Student: An arginine stands out in this site, set on a helix between a phenylalanine and a glutamate. It belongs to a type III secretion effector protein from Pseudomonas, possibly a single domain of it.

The target sequence is: MKSSASIQPSAPMLNAPRTTLPKDASPTLAPTQNISSDIPYFESYTHSMLAEKLLAHFIDLEVPGAKTSNSFRLDELKSMARGKLHDGRDATQEQVELAKQVINRPELVKSLFGSHSGNVTWDQVALIAGDFKSLSDAALLDQARIYFREFAKGPKDHYVNFNELREAARQTRSTRHFSYNATKVAQELLKRPDLLWDLDTKPVSLSRPSKPDNRFGLGSIFYSEDWVSTSPRRPG

The starting minibinder, 81 residues long, is: SKEKEKMLKKAYEEYQKELDKMYSNYDKVIQDAFKKFDKTKFKSLDEKDKALEDILDTTDKILEKIDKFIKDYQKWIEENQ

Modelled complex:
């Protein structure tokens, strides 16, 4: 019996009102305009929806060899809005309209680029989108630190077993309340078996090594973060 | 009955607003604690583990207040439906 997960997309998701017209008007009649499903109507998009679209176009914004990997700057977005990608290719119409819409939302620009440091990473865009499946393992583990205390059952319990994680993810019944983001993080962790293996096999304590025992602690998260951040085979 | 529905809707909206504030405070407290933790140079792994345990213990009280607030609301709803 839950009364609240974190709720609240506040902006409506609207497709543009279509001019209600047949797509293939008769060749002998004045054409009736029809907006195809490929024409973007980003004016109605929330910031979360715009961020999700930025992920879809991230490879065309990303600057290879940049100091911060998997990132782009406001300048790349402005160039896209003007019809050019950073490598000289033409931006698509969807990319142009997306970039224009993002630039015209000052609060979103601030969220993406922060204190005007100039760069936004894939993981930062994914967080604005609320797209936990797109987070790197390292960024997902950063989120897991925040919600660790909610996962752990009982006061002063410094361990999370996988059944407690399933409770947070709503895969098993629980009388406990979990925040919306805690539930989303738990759900995504359970979809990443290699990461769960890392969590299960790392010591639960930074100071005391331990054997895998179907649970993890905060130490397990920190050891797993170090491993995924230094592994050349992991996305992220 | 229409007055009761309006009362219940208003109570739900106020409950959600306050719950969002409480979780926002929880999130801020634990994020700030981890920022400080990540910038700290610890002299030993034992000291680092103790700092992690202190972070968890500090947030327990906030989560207890959130749990009580949720339970109080659920009880109020049961008494007023």
């Amino acid at each position: 019996m839950k009364s609240s997960a974190s709720i609240q997309p506040s902006a409506p998701m609207l497709n543009a009102p279509r001019t209600t017209l047949p797509k293939d008007a008769s060749p002998t009649l004045a054409p009736t305009q029809n907006i195809s499903s490929d024409i973007p109507y980003f004016e109605s998009y929330t910031h979360s929806m715009l961020a999700e679209k930025l992920l879809a176009h991230f490879i065309d914004l990303e600057v290879p060899g940049a100091k911060t990997s998997n990132s782009f700057r406001l300048d790349e977005l402005k160039s896209m809005a003007r019809g050019k990608l950073h490598d000289g290719r033409d931006a698509t119409q969807e990319q142009v309209e997306l970039a224009k819409q993002v630039i015209n939302r000052p609060e979103l620009v601030k969220s993406l680029f922060g204190s005007h440091s100039g760069n936004v990473t894939w993981d930062q865009v994914a967080l604005i989108a609320g797209d936990f499946k797109s987070l790197s393992d390292a960024a997902l583990l950063d989120q897991a630190r925040i919600y660790f205390r909610e996962f752990a059952k009982g006061p002063k319990d410094h361990y999370v077993n996988f059944n407690e994680l399933r409770e947070a993810a709503r895969q098993t019944r629980s009388t406990r309340h979990f925040s919306y983001n805690a539930t989303k993080v738990a759900q995504e962790l359970l979809k990443r078996p290699d990461l769960l293996w890392d969590l299960d096999t790392k010591p639960v304590s930074l100071s005391r090594p331990s054997k895998p025992d179907n649970r993890f602690g905060l130490g397990s998260i920190f050891y797993s973060e170090d491993w995924v951040s230094t592994s050349p085979r992991r996305p992220g | 009955s229409k007055e009761k529905e309006k009362m219940l809707k208003k109570a739900y909206e106020e409950y959600q607003k306050e719950l969002d504030k409480m979780y926002s405070n929880y999130d801020k407290v634990i994020q700030d604690a981890f920022k400080k933790f990540d910038k700290t140079k610890f002299k030993s792994l034992d000291e680092k583990d103790k700092a992690l345990e202190d972070i968890l213990d500090t947030t327990d009280k906030i989560l207890e207040k959130i749990d009580k607030f949720i339970k109080d609301y659920q009880k109020w709803i049961e008494e007023n439906q």

How do they meet?

Tutor: Every structure and outcome here is computed, and none comes from a binding experiment. That arginine, target R149, forms a salt bridge with D60 on the binder's second helix and lies against binder L56 and L63. On the binder's first helix, I30 and Q31 touch target I146, F34 and F37 reach target F222, and D38 pairs with target R145.

Student: What happens with D49N and L56I in the binder?

Tutor: The mutant ranks far worse than the start. Binder D49 hydrogen-bonds to the target loop at L206 and S207, while L56 sits among target F148, R149, H158 and L218. Losing the charge or moving the branch nearer the backbone could disturb these contacts, but the mutant has no reliable pose to inspect. The start remains the working design.

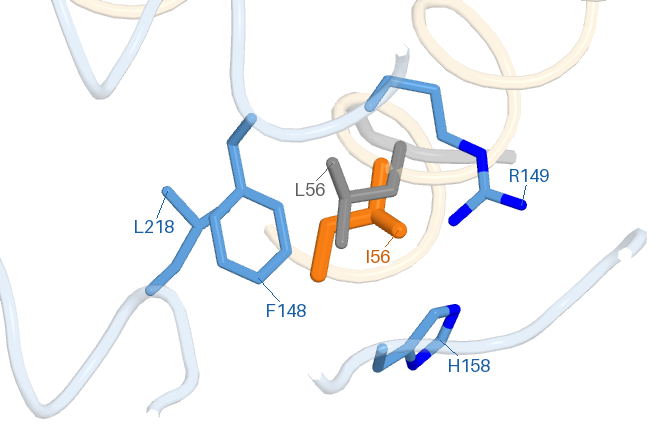
L56I is laid onto the earlier pose near target F148, R149, H158 and L218, with the old side chain gray, the new one orange and target residues blue. These views use one predicted model apiece and draw its polar contacts as dashes; the description keeps to bonds found in a majority of the models.

Student: And I30L with Q31I?

Tutor: This pair ranks better and enters the working design. Both first-helix positions touch target I146 before and after, though the pose shifts. Trading a polar amide for isoleucine plausibly suits that nonpolar neighbor, but neither replacement can take the credit alone.

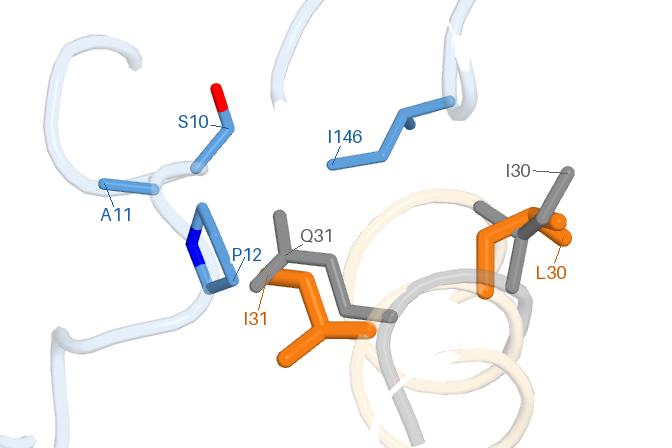
Q31I and I30L appear near target S10, P12 and I146, with the old binder laid onto the new pose.

Student: What about Q16W with I31E?

Tutor: Binding is predicted to be far weaker, and the binder's placement becomes uncertain. Binder Q16 has no lasting target contact, whereas I31 rests on target I146. A carboxylate beside that hydrocarbon is a likely cost, although the bulky tryptophan may also contribute.

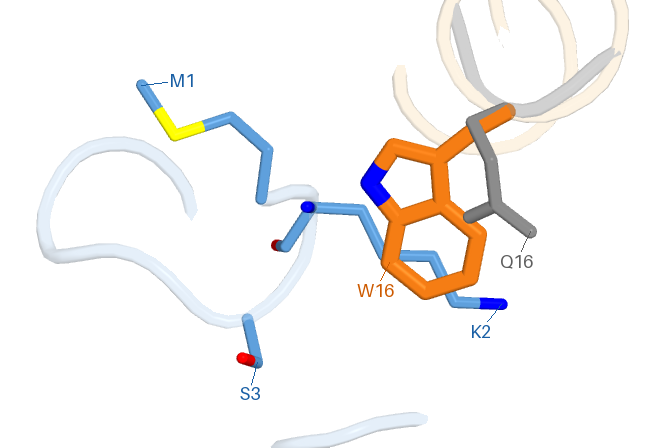
Q16W is overlaid on the earlier pose beside target M1, K2 and S3.

Student: How do F37M and D38E fare?

Tutor: They are expected to hurt badly. In the working design, F37 lies against target F222 and D38 forms the salt bridge to target R145. Methionine gives up the aromatic ring, and glutamate carries the charge one carbon farther out. Either could spoil the fit, and no dependable pose shows which.

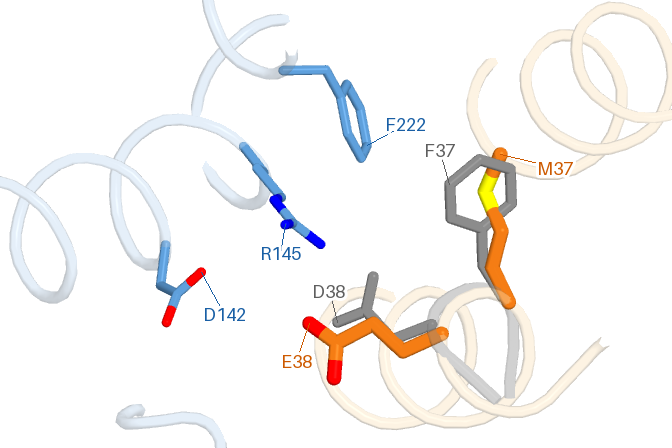
D38E and F37M are placed on the earlier pose with target D142, R145 and F222.

Student: What does D20N do alone?

Tutor: It ranks about the same and is not kept. Neither the acid nor the amide makes steady contact from this first-helix position, so its charge seems to matter little.

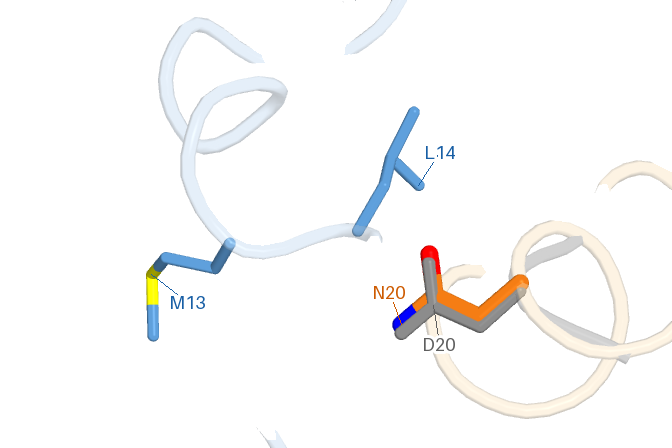
D20N is shown near target M13 and L14, with the old binder laid onto the new pose.

Student: And D27A together with K71D?

Tutor: That mutant ranks far worse and cannot be placed with confidence. In the working design, D27 on the first helix touches and hydrogen-bonds to target Y147, a bond alanine's side chain cannot make. Binder K71 has no steady target contact, which makes D27A the likelier cause, though the charge reversal could matter too.

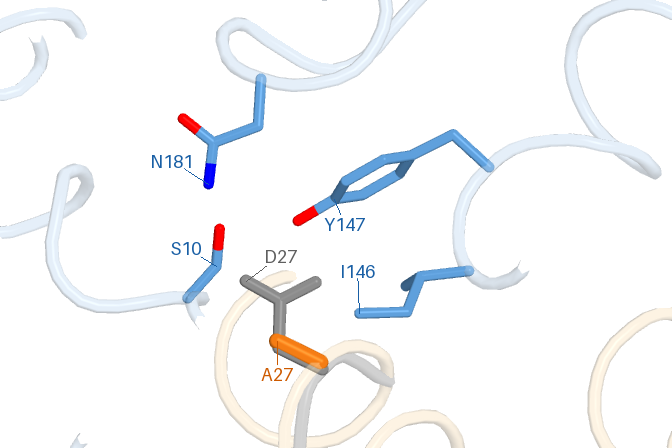
D27A is overlaid on the earlier pose near target I146, Y147 and N181.

Student: What comes of L56Q?

Tutor: It is predicted to bind far more weakly, with no trustworthy pose. Binder L56 currently nestles against target F148, H158 and L218. Glutamine is similar in size but polar, and its amide probably gives up water there without finding good partners. As a lone replacement, it ties the loss to position 56.

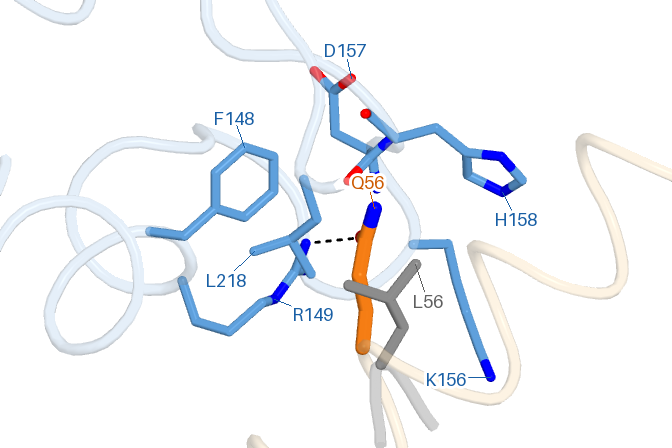
L56Q is shown among target F148, R149, H158 and L218.

Student: And L56M?

Tutor: Methionine ranks far better and joins the working design. Binder M56 keeps target F148 and L218 and exchanges H158 for R149. As the pose shifts, binder D60 gains a hydrogen bond to the backbone of target K156 but stops packing against R149, and binder L45 leaves target L206. A flexible, unbranched, nonpolar chain may fit this patch more easily than leucine.

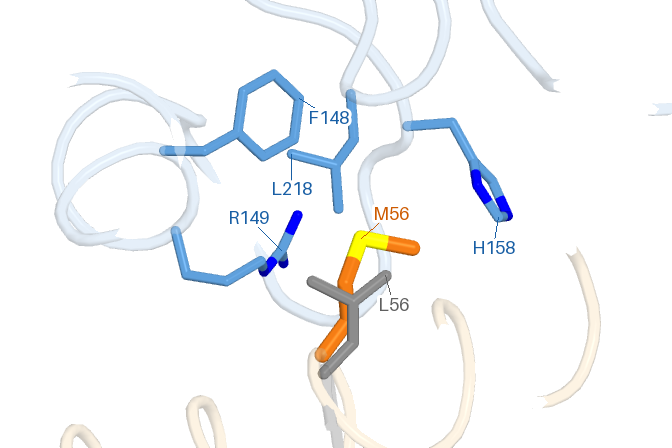
L56M is shown with target F148, R149, H158 and L218.

Student: What about T59A with D67Q?

Tutor: These second-helix replacements are expected to help, and both are carried forward. Binder position 59 touches target R149 either way, while 67 has no steady contact in either form. The pose moves, with binder D27 gaining a hydrogen bond to target N181 and binder I31 settling back against target I146. Alanine is smaller and favors helices, which may help, but its effect is not isolated.

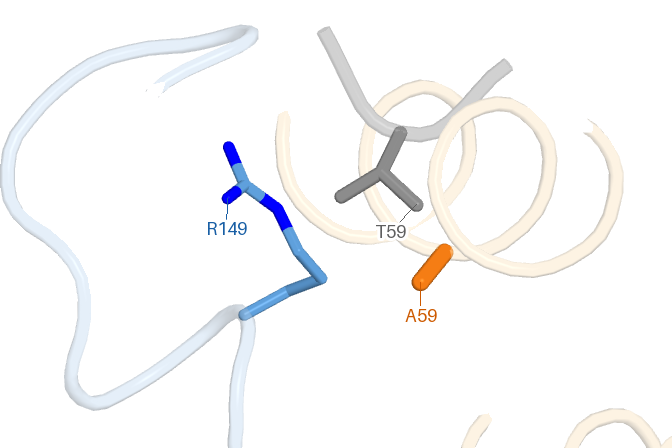
T59A is shown beside target R149.

Student: How does V29I with M56Q compare?

Tutor: It ranks far worse, without a credible pose. Binder V29 makes no regular target contact, while M56 now lies against target R149 and L218. Given the earlier result for glutamine alone, polarity at 56 is the probable cause.

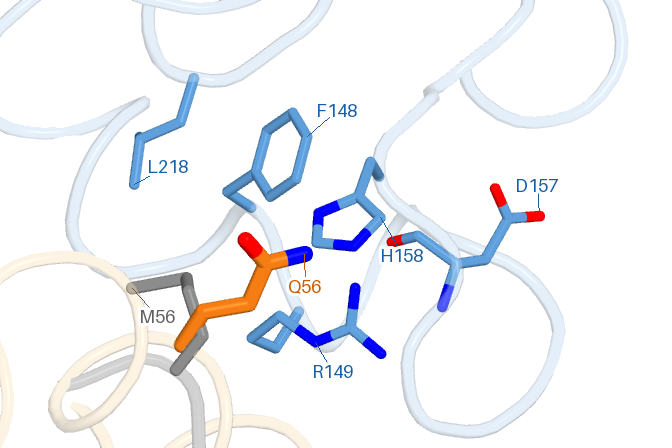
M56Q is laid onto the earlier pose among target F148, R149, H158 and L218.

Student: And D27W with Y73V?

Tutor: Much weaker binding is predicted, and the placement is unreliable. Binder D27 hydrogen-bonds to target Y147 and N181, an arrangement a large indole is unlikely to reproduce. Binder Y73 has no steady hold on the target, but shrinking it might unsettle the binder's own fold.

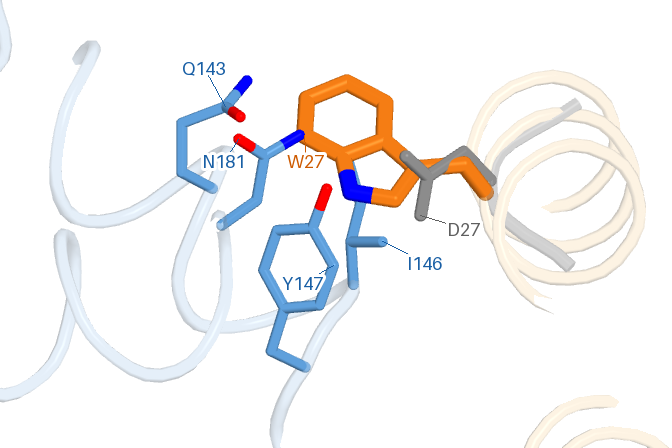
D27W is placed on the earlier pose near target Q143, I146, Y147 and N181.

Student: What do D38Q and M56D give?

Tutor: Together they are expected to hurt greatly, and no clear pose emerges. Glutamine removes the charge that pairs with target R145, while aspartate puts a short, charged group where methionine meets target R149 and L218. The nearby arginine might seem to invite an acid, but it evidently does not rescue this mutant.

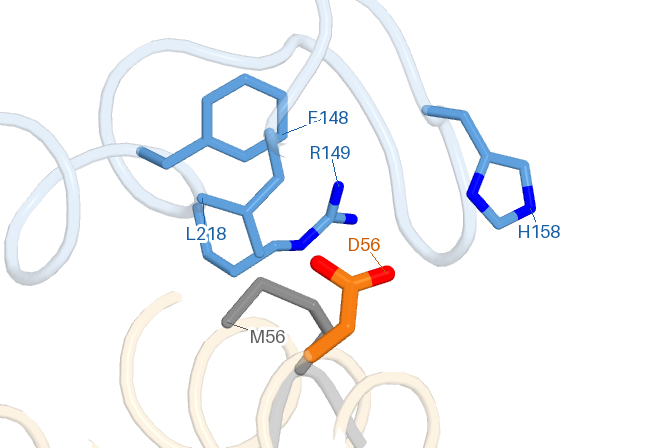
M56D is overlaid on the earlier pose with target F148, R149, H158 and L218.

Student: What about A11G in the binder?

Tutor: The ranking is essentially unchanged, so alanine stays. The pose shifts, but neither residue holds a contact with the target from this early part of the first helix.

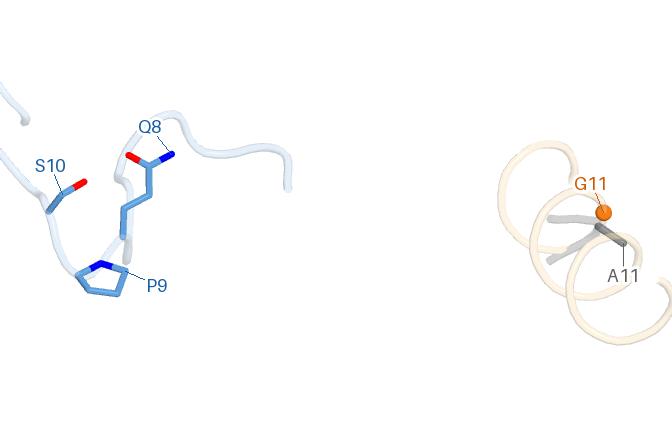
Binder A11G is shown near target Q8, P9 and S10.

Student: And Y12E with D38E?

Tutor: This mutant ranks far worse, with its position on the target unresolved. Binder Y12 has no lasting target contact, so suspicion falls on lengthening D38, the partner of target R145. Still, Y12E could disturb the binder itself.

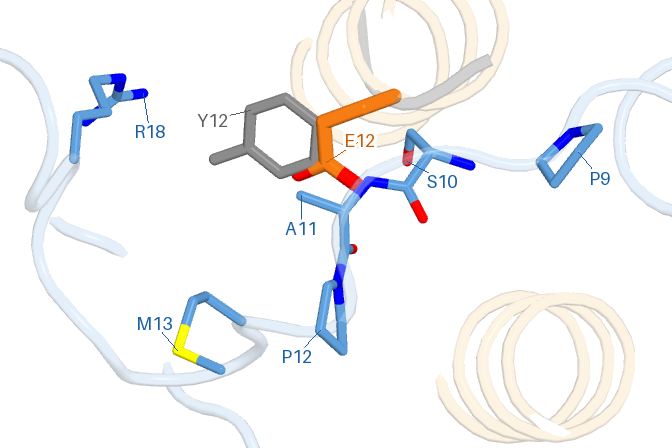
Binder Y12E is laid onto the earlier pose near target P9, S10, M13 and R18.

Student: How about D38E with M56V?

Tutor: It is predicted to bind far more weakly, again without a reliable pose. Valine is short and branched and may not reach target R149 and L218 as methionine does, while glutamate may misalign the bridge to target R145. The two effects cannot be separated.

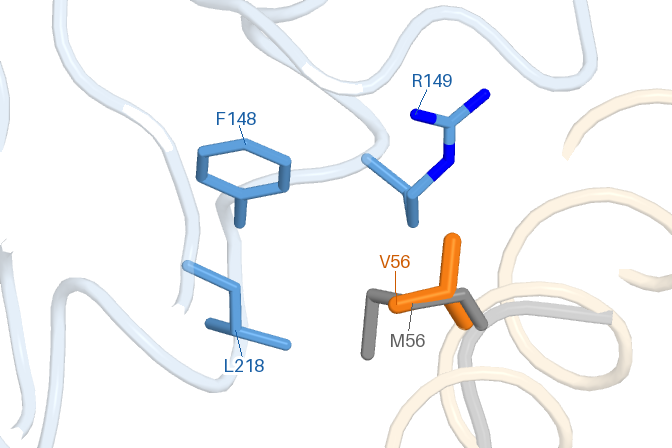
M56V is placed on the earlier pose beside target F148, R149 and L218.

Student: Which design is best overall?

Tutor: The working design, with I30L, Q31I, L56M, T59A and D67Q. It ranks far better than the start, and its interface is predicted with confidence.

Its sequence is: SKEKEKMLKKAYEEYQKELDKMYSNYDKVLIDAFKKFDKTKFKSLDEKDKALEDIMDTADKILEKIQKFIKDYQKWIEENQ

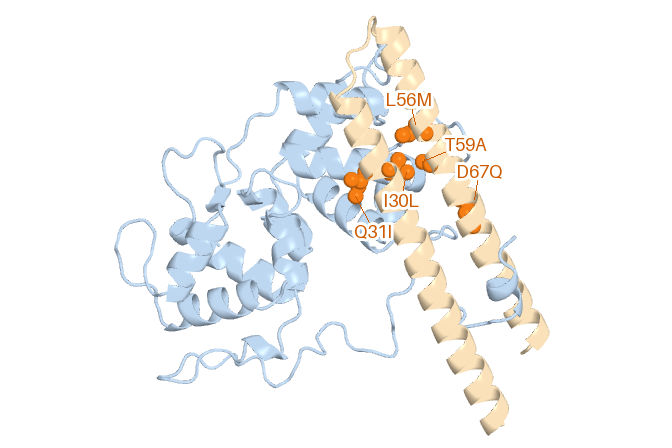
The final complex shows the target in pale blue and the binder in pale orange, with side chains that differ from the start as orange spheres.

Student: So what does this target want from a binder?

Tutor: The predictions favor nonpolar contacts flanked by well-placed polar ones. The clearest preference is methionine at binder 56, against target R149 and L218. Leucine and isoleucine at binder 30 and 31 are favored as a pair near target I146, as is alanine at 59 together with glutamine at 67. Aspartates appear to suit binder 27, bonding to target Y147 and N181, and binder 38, pairing with target R145, though neither is ever replaced alone.

Other preferences rest mainly on the modelled contacts. The binder's aromatic Y23, Y26, F34 and F37 cover target H177, Y147, I146 and F222, respectively. Its aliphatic L52, L63 and I70 meet target L218, R149 and H177, and its acidic D57 and D60 pair with target K156 and R149.

The predictions argue most directly against polar glutamine at 56. With less certainty, because the replacements come in pairs, they also disfavor aspartate, valine or isoleucine there, an acid at 31, alanine or tryptophan at 27, and glutamine or even the similarly charged glutamate at 38.